# Mutating a nanobody against an acyl-CoA thioester hydrolase

The surface this nanobody covered centered on a helix bearing charged, aromatic and small side chains, with strands and loops around its edges. It belongs to an acyl-CoA thioester hydrolase from Bacteroidota.

Target sequence: MKQKTLQLSFLAQTTDVNYRGTVHGGKVMKWIDEAGYALAAQYTGKYCVTKFVDDIEFKKPISIGDLVTVTATVLRLGSTSIRMHVSVASENLVEAERKDNCACDIVFVALDESGQKIPITD

Starting nanobody: EVQLVESGGGLVQPGGSLTLSCAASGFTISDYRMAWYRQAPGKKRELVAYISSNGGTDYMKSVKGRFTISRDNAKNSVYLQMNSLRAEDTAVYYCAAGRYSTGRQYWGQGTLVTVSS

Structure prediction before any mutation:
């Protein structure tokens, strides 16, 4: 049975934050892309690239040492594409405070070696 | 010149263990997502294990609990520890590297793992 959800977890580190100690939005976008890529690759077995990101909302900041969890879930399948919902949550492990930090939809497309779109199914 | 070079493959008995290594040159892996894929003869290539640039991991169901992917950015290397090996794990294993900002994924040439008595 093909997996429809993927979670990645890690601690936010000093290299992820600006000088104020909160994670830069560009790093969050990188995390979203990496989770979506993993799910797309696992689901399709093919090389997939990000086509676009939709409805991004940055709600709350993430701090050094927070446990970050990125969850990607398949929403829809096209002939050459896969659309996912991705959410980012964090937990301050000292205060046990959980926050929902960001969510969006992201679309990946399957490509062949020449850069042409191909079916996500064989 | 960008290269990923896998090593550590070989013949092993069922229940045995192997450690695969992937050494990267021509780039630094610190900003790259890294993965191990495998392909058995006549089968589709499948994602075995994945590690994000921040160390988040995921595994295919049949290997979860038996295989562990890890990265050592200082040594510019990625590893796959394979325990409790089964005949169905027989395949050529490939290391792959990709980066958020590019549409390119680099591939190694593969290392053969054979599990048989």
């Amino acid at each position: 049975m093909k997996q429809k959800t993927l979670q990645l977890s890690f601690l936010a580190q000093t290299t992820d934050v600006n000088y104020r100690g909160t994670v830069h939005g560009g790093k969050v976008m990188k995390w979203i892309d990496e989770a979506g890529y993993a799910l797309a690759a696992q689901y399709t077995g093919k090389y997939c690239v990000t086509k676009f990101v939709d409805d991004i909302e940055f709600k709350k900041p993430i701090s050094i040492g927070d446990l970050v969890t990125v969850t990607a879930t398949v929403l829809r399948l096209g002939s050459t594409s896969i659309r996912m919902h991705v959410s980012v949550a964090s937990e301050n492990l000292v205060e046990a405070e959980r926050k929902d930090n960001c969510a969006c939809d992201i679309v990946f497309v399957a490509l062949d070696e020449s850069g042409q779109k191909i079916p996500i199914t064989d | 010149e960008v290269q990923l070079v896998e090593s550590g493959g070989g013949l092993v008995q069922p229940g045995g263990s192997l450690t695969l290594s992937c050494a990267a040159s021509g780039f630094t892996i610190s900003d790259y997502r890294m993965a191990w894929y495998r392909q058995a003869p006549g089968k589709k290539r499948e994602l075995v294990a994945y590690i994000s640039s921040n160390g988040g991991t995921d595994y295919m169901k049949s290997v979860k609990g038996r295989f562990t992917i890890s990265r050592d950015n200082a040594k510019n290397s990625v590893y796959l520890q394979m325990n409790s090996l089964r005949a169905e794990d027989t395949a050529v294993y490939y290391c792959a590297a990709g980066r958020y900002s590019t549409g390119r994924q680099y591939w190694g040439q593969g290392t053969l793992v054979t599990v048989s008595s």

All structures and binding effects described here were computed, not measured. Residues are numbered sequentially along each chain, rather than by an antibody scheme.

In the starting model, the nanobody used its three binding loops, CDR1, CDR2 and CDR3, along with part of its framework. In each round, a script introduced mutations into the parent sequence, meaning the best design up to that point.

## Round 1: Met34Leu/Asn54Ser

With Met34Leu/Asn54Ser on the binder, predicted binding went up relative to the starting design. In CDR2, Asn54 had rested against target Phe10 and hydrogen-bonded to target Asp16 and Trp31. The shorter serine kept the Phe10 and Trp31 contacts but gave up Asp16, and binder Tyr100 lost touch with target Met29.

Position 34, in CDR1, had no lasting target contact before or after, so the contacts did not explain the gain. Both mutations were carried forward.

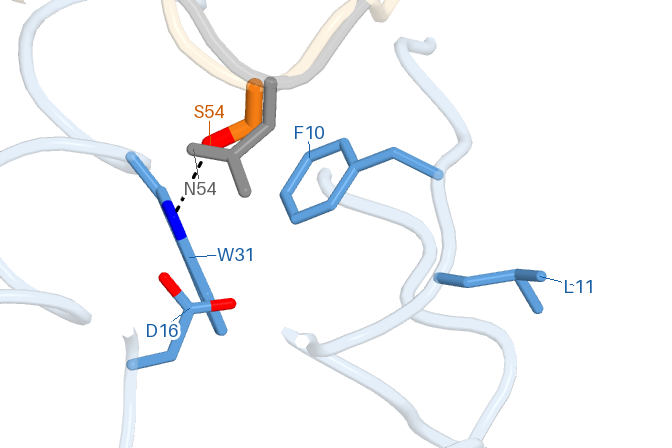
Asn54Ser, with the old side chain in gray, the new one in orange, and target Phe10, Leu11, Asp16 and Trp31 in blue. Dashes in these pictures mark polar contacts in a single prediction; the text counts only contacts that most of the models share.

## Round 2: Ser54Phe/Gly98His

For the Ser54Phe/Gly98His variant, the computed strength of binding shrank sharply. The nanobody could no longer be placed reliably on the target. Phenylalanine lacks the hydroxyl that suited Ser54 to bonding with target Trp31, a possible cause, although replacing the noncontacting Gly98 could also have reshaped CDR3. The parent sequence stayed.

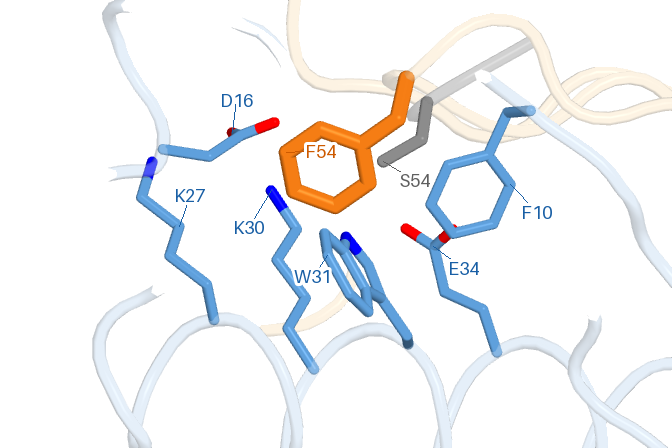
Ser54Phe among target residues including Phe10, Trp31 and Glu34.

## Round 3: Asp58Ala/Gly103Pro

Built from the parent sequence, Asp58Ala/Gly103Pro was predicted to be the stronger binder. In CDR2, alanine kept the aspartate's contact with target Leu6 but lost its hydrogen bond to target Gln42. In CDR3, proline preserved the glycine's backbone hydrogen bond to target Tyr47.

Removing a charge beside a leucine may have helped, as may stiffening the loop with proline, but the two effects were not separated. Both mutations joined the parent sequence.

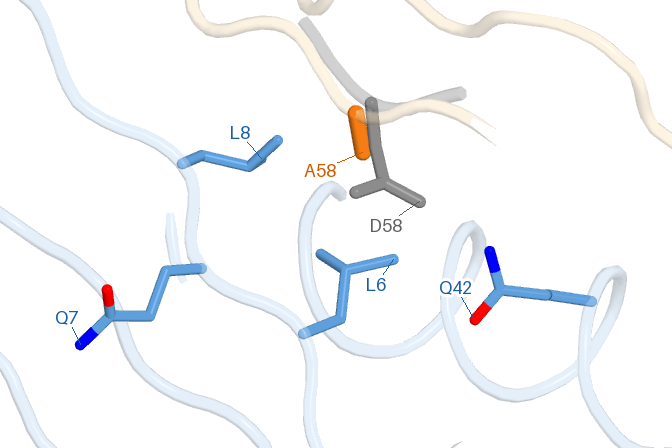
Asp58Ala beside target Leu6, Gln7, Leu8 and Gln42.

## Round 4: Arg99Gly/Thr102Ser

The prediction classed Arg99Gly/Thr102Ser as affinity-reducing. Before and after, CDR3 position 99 made no lasting contact and position 102 only grazed target Tyr47. Elsewhere, binder Leu47 gained contact with target Ala41, and binder Arg104 bonded to the backbone of target Glu113. Those gains did not explain the decline; perhaps glycine loosened the loop. The pair was dropped.

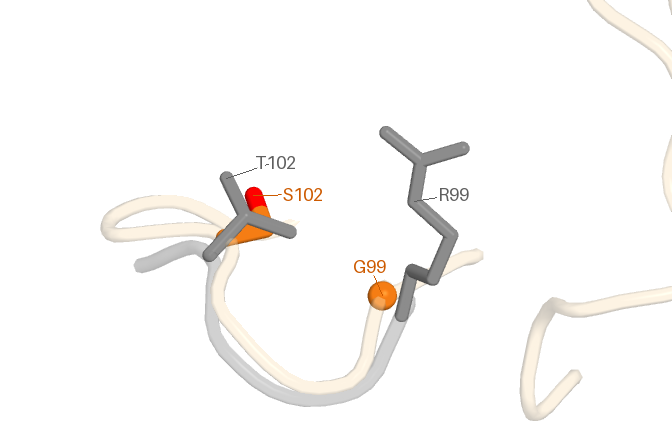
Arg99Gly and Thr102Ser, with no target residue near enough to draw.

## Round 5: Ser53Gln/Tyr59Thr

For Ser53Gln/Tyr59Thr, binding was expected to fall steeply. In the parent sequence, Ser53 of CDR2 hydrogen-bonded to target Glu34 through both backbone and side chain, while Tyr59 brushed target Gln42. A longer glutamine may have disrupted that close fit around the carboxylate, but there was no dependable model of the complex to check. Neither mutation was kept.

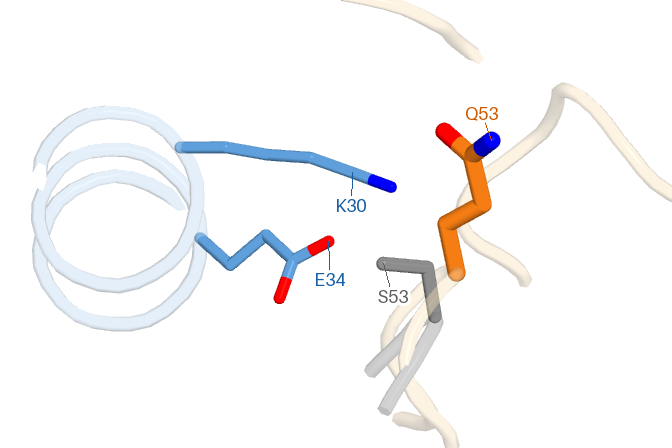
Ser53Gln near target Lys30 and Glu34.

## Round 6: Ser53Thr/Tyr100Phe

Given Ser53Thr/Tyr100Phe, the model expected diminished binding. Threonine still hydrogen-bonded to target Glu34 and now pressed against it and target Lys30, but its backbone bond to Glu34 disappeared. So did the backbone bond from binder Asp31 to Lys30.

In CDR3, phenylalanine lay against target Lys30 and Asp33, as tyrosine had. The added methyl at 53 or the missing hydroxyl at 100 could have been responsible, and both mutations were discarded.

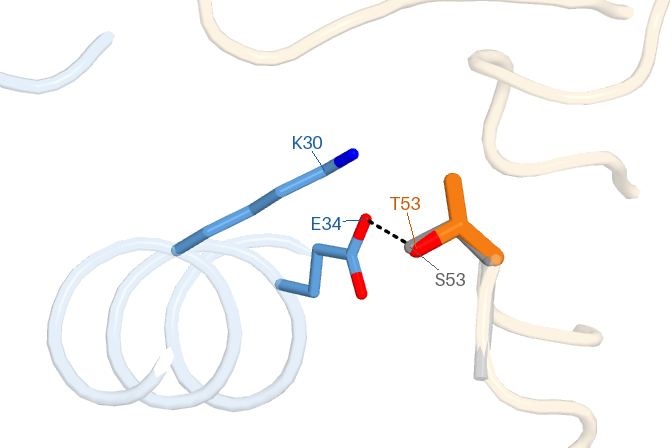
Ser53Thr alongside target Lys30 and Glu34.

## Round 7: Arg33Lys/Tyr50Asn

Arg33Lys/Tyr50Asn sent predicted binding far below that of the parent sequence. Arg33, in CDR1, had leaned on target Tyr37. Tyr50, in CDR2, had covered target Leu8, Tyr37 and Ala38 while hydrogen-bonding to the backbone of target Glu34. A small, polar asparagine probably could not replace that ring, although the variant's position on the target was uncertain. It was set aside.

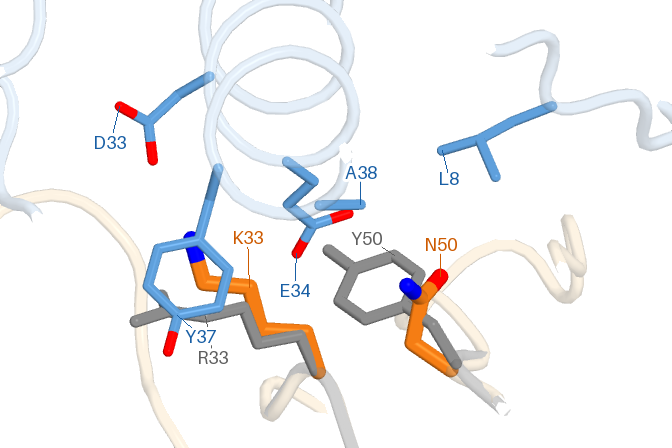
Arg33Lys and Tyr50Asn laid onto the earlier design's pose, with target Leu8, Asp33, Glu34, Tyr37 and Ala38.

## Round 8: Tyr50Leu/Ala58Ile

For Tyr50Leu/Ala58Ile, modelled binding strength shrank greatly. Leucine still touched target Tyr37 and Ala38, but lost target Leu8 and the bond to the Glu34 backbone. Isoleucine reached beyond target Leu6 to Leu8 and Ala38.

Binder Arg33 gained a salt bridge to target Asp33 and contact with Glu34. However, binder Asp31 and Pro103 lost their backbone bonds to the target, and binder Lys44 came near the like-charged target Lys46. These scattered changes suggested that the whole interface had shifted. The parent sequence was retained.

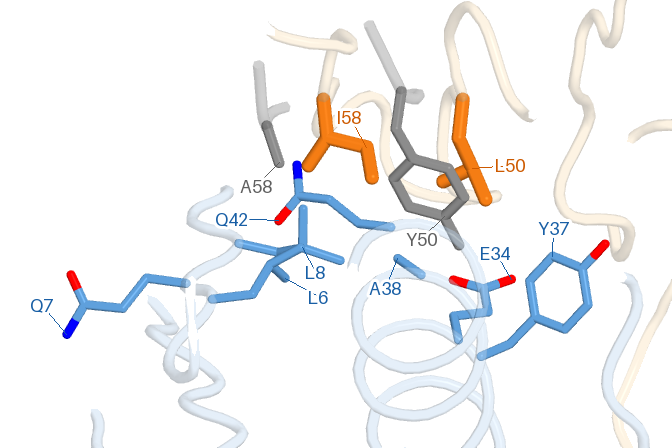
Tyr50Leu and Ala58Ile with target residues including Leu6, Leu8, Glu34, Tyr37 and Ala38.

## Round 9: Ser53Lys/Ser54Ala

The Ser53Lys/Ser54Ala variant was predicted to be a much weaker binder than the parent sequence. No trustworthy bound arrangement emerged. The serines had hydrogen-bonded to target Glu34 and Trp31, respectively, and losing their hydroxyls plausibly cost more than a lysine near a glutamate could repay. Neither mutation went forward.

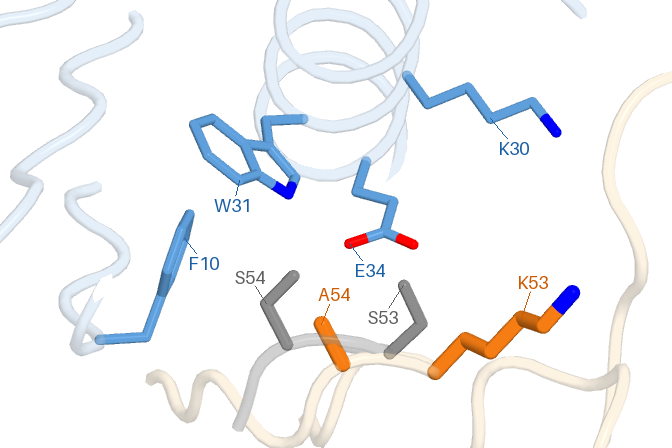
Ser53Lys and Ser54Ala near target Phe10, Lys30, Trp31 and Glu34.

## Round 10: Ser52Gly/Gly56Asp

Ser52Gly/Gly56Asp was computed to be strongly affinity-reducing. Within CDR2, Ser52 had sat against target Glu34, and Gly56 had skimmed the target strand at Leu8, Ser9 and Phe10. The pair removed a supporting side chain and put a charge beside a largely nonpolar patch. Either might have hurt, but the bound geometry was unresolved. The variant was dropped.

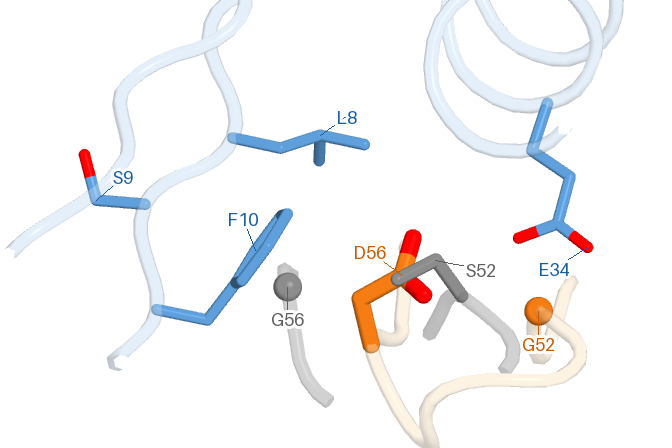
Ser52Gly and Gly56Asp with target Leu8, Ser9, Phe10 and Glu34.

## Round 11: Gly55Ile/Gly56Tyr

For Gly55Ile/Gly56Tyr, the model expected binding to fall a long way. Both CDR2 glycines had made only glancing contact around target Ser9 and Phe10, yet their replacement left no convincing complex. Glycine permits tight turns and close approaches that bulky residues resist, which may have mattered here. The parent sequence kept both glycines.

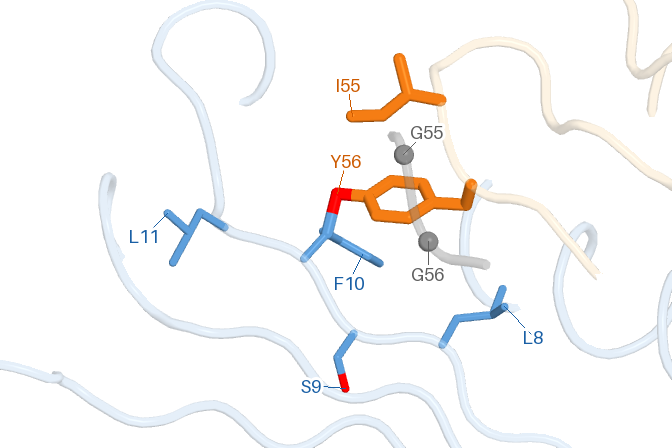
Gly55Ile and Gly56Tyr beside target Leu8, Ser9, Phe10 and Leu11.

## Round 12: Asp31Tyr/Gly56Arg

With Asp31Tyr/Gly56Arg, expected binding was greatly diminished. Asp31, in CDR1, had held target Lys30 through a salt bridge and a backbone hydrogen bond. Tyrosine removed the complementary charge, while arginine may have crowded the target strand beside position 56. The modelled placement was too uncertain to distinguish these effects, and neither mutation was adopted.

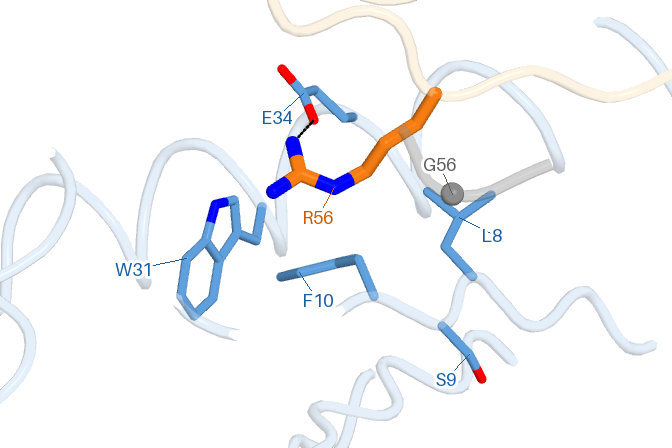
Gly56Arg with target Leu8, Ser9, Phe10, Trp31 and Glu34.

## Round 13: Asp31Gln/Ser54Tyr

With Asp31Gln/Ser54Tyr on the binder, computed binding was far down from the parent sequence. Neutral glutamine cannot form a salt bridge with target Lys30, and tyrosine holds its hydroxyl much farther out than the serine that bonded to target Trp31. Both were plausible costs, though no reliable structure confirmed them. The pair was left behind.

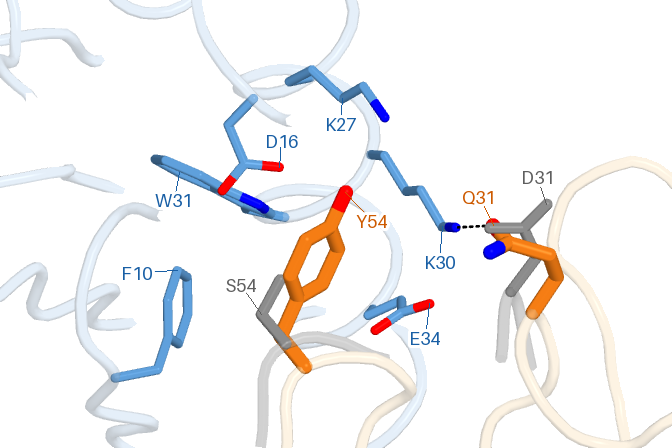
Asp31Gln and Ser54Tyr among target residues including Phe10, Lys30 and Trp31.

## Round 14: Ser53Gly/Tyr59Ala

For the Ser53Gly/Tyr59Ala variant, predicted binding strength shrank markedly. Glycine removed the hydroxyl that bonded to target Glu34, and alanine removed the ring near target Gln42. The model settled on no clear binding mode. As in round 5, both positions changed together, so Tyr59 may have mattered more than its light contact implied. The parent sequence stood.

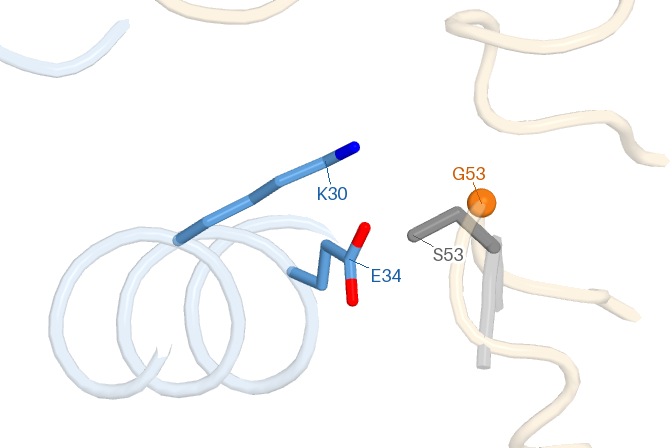
Ser53Gly next to target Lys30 and Glu34.

## Round 15: Ser101Arg/Thr102Ser

Made from the parent sequence, Ser101Arg/Thr102Ser was modelled as the stronger binder. Neither serine nor arginine at CDR3 position 101 engaged the target steadily, and position 102 still only brushed target Tyr47. Neighboring binder Tyr100, however, regained contact with target Met29, suggesting an indirect effect on loop shape.

Thr102Ser had also appeared in the losing pair of round 4, so its own contribution remained unclear. Both mutations were carried forward.

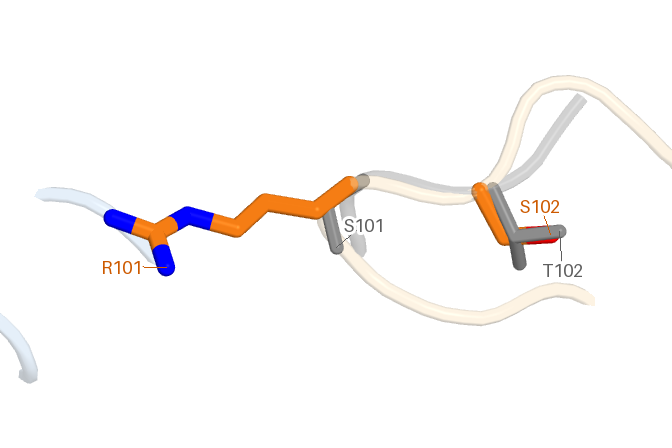
Ser101Arg and Thr102Ser, with no target residue close enough to be shown.

## Round 16: Ser53Thr/Ser54Phe

The prediction classed Ser53Thr/Ser54Phe as severely affinity-reducing. Threonine kept the hydrogen bonds to target Glu34 and nestled against it and Lys30. Phenylalanine spread across target Leu8, Phe10, Trp31 and Glu34 but lost the bond to Trp31, while binder Arg33 gained a salt bridge to target Asp33.

Meanwhile, binder Asp31 lost its salt bridge and backbone bond to target Lys30, and the binder's framework Tyr37 lost its hydrogen bond to target Tyr37. Extra bulk in CDR2 apparently bought local contact at the expense of polar links elsewhere. The variant was rejected.

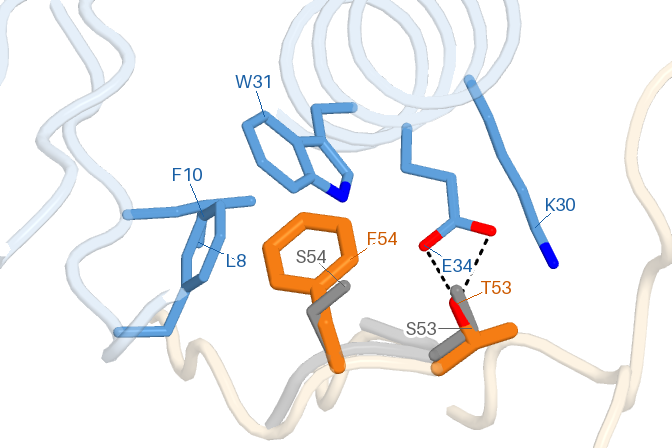
Ser53Thr and Ser54Phe with target Leu8, Phe10, Lys30, Trp31 and Glu34.

## Round 17: Asp31Tyr/Ala58Tyr

For Asp31Tyr/Ala58Tyr, binding was expected to fall. Tyr31 merely grazed target Lys30, without the aspartate's salt bridge or backbone bond. Tyr58 kept contact with target Leu6 and added Gln42, and binder Ser53 gained a hydrogen bond to target Lys30. These additions seemingly failed to offset the losses at position 31, and the parent sequence was unchanged.

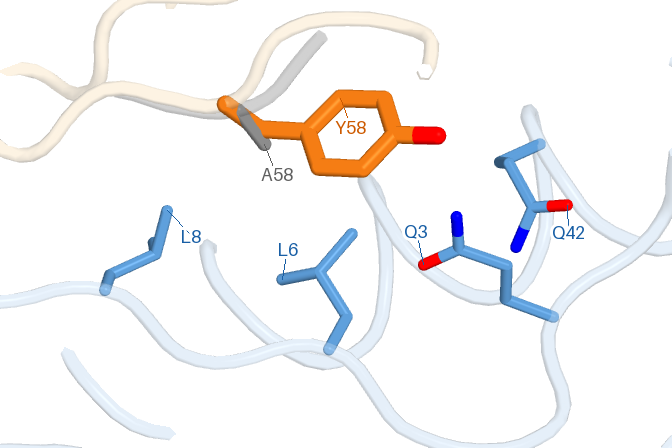
Ala58Tyr beside target Gln3, Leu6, Leu8 and Gln42.

## The final design

The best design came from round 15 and carried Met34Leu/Asn54Ser/Asp58Ala/Ser101Arg/Thr102Ser/Gly103Pro. It was predicted to bind far better than the starting nanobody, and its interface was modelled with confidence.

Final sequence: EVQLVESGGGLVQPGGSLTLSCAASGFTISDYRLAWYRQAPGKKRELVAYISSSGGTAYMKSVKGRFTISRDNAKNSVYLQMNSLRAEDTAVYYCAAGRYRSPRQYWGQGTLVTVSS

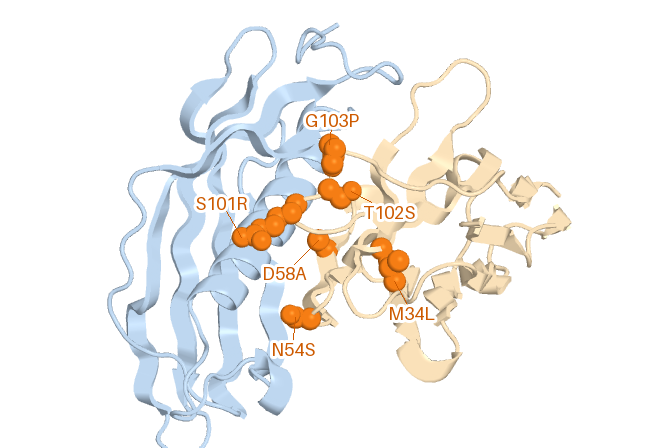
The whole final complex, with the target in pale blue, the binder in pale orange and side chains that differ from the start as orange spheres.

## What this target wants from a binder

Because mutations always came in pairs, preferences at single positions are inferences. The predictions favored a compact CDR2 fitted around target Glu34. Binder Tyr50 supplied a ring for target Leu8, Tyr37 and Ala38 and a hydroxyl for the Glu34 backbone. Small, polar serines at 52 and 53 met Glu34, and another at 54 met target Phe10 and Trp31. Glycines were favored at 55 and 56, as was a small, uncharged alanine at 58 against target Leu6. Binder Tyr59 ended with a backbone bond to target Gln42.

Around that core, the predictions favored an acidic residue at binder position 31 for target Lys30, a tyrosine at 100 over target Met29, Lys30 and Asp33, and a proline at 103 with its backbone bonded to target Tyr47. Binder Arg33, Tyr37 and Gln105 gathered around target Tyr37, while framework Lys44 paired with target Asp122.

The predictions argued against enlarging residues 53 to 56, stripping the CDR2 serines of their hydroxyls, removing the ring at 50 or neutralizing position 31. Added contacts alone were a poor guide: the designs that advanced preserved the polar links to target Lys30, Trp31 and Glu34 while making adjustments around them.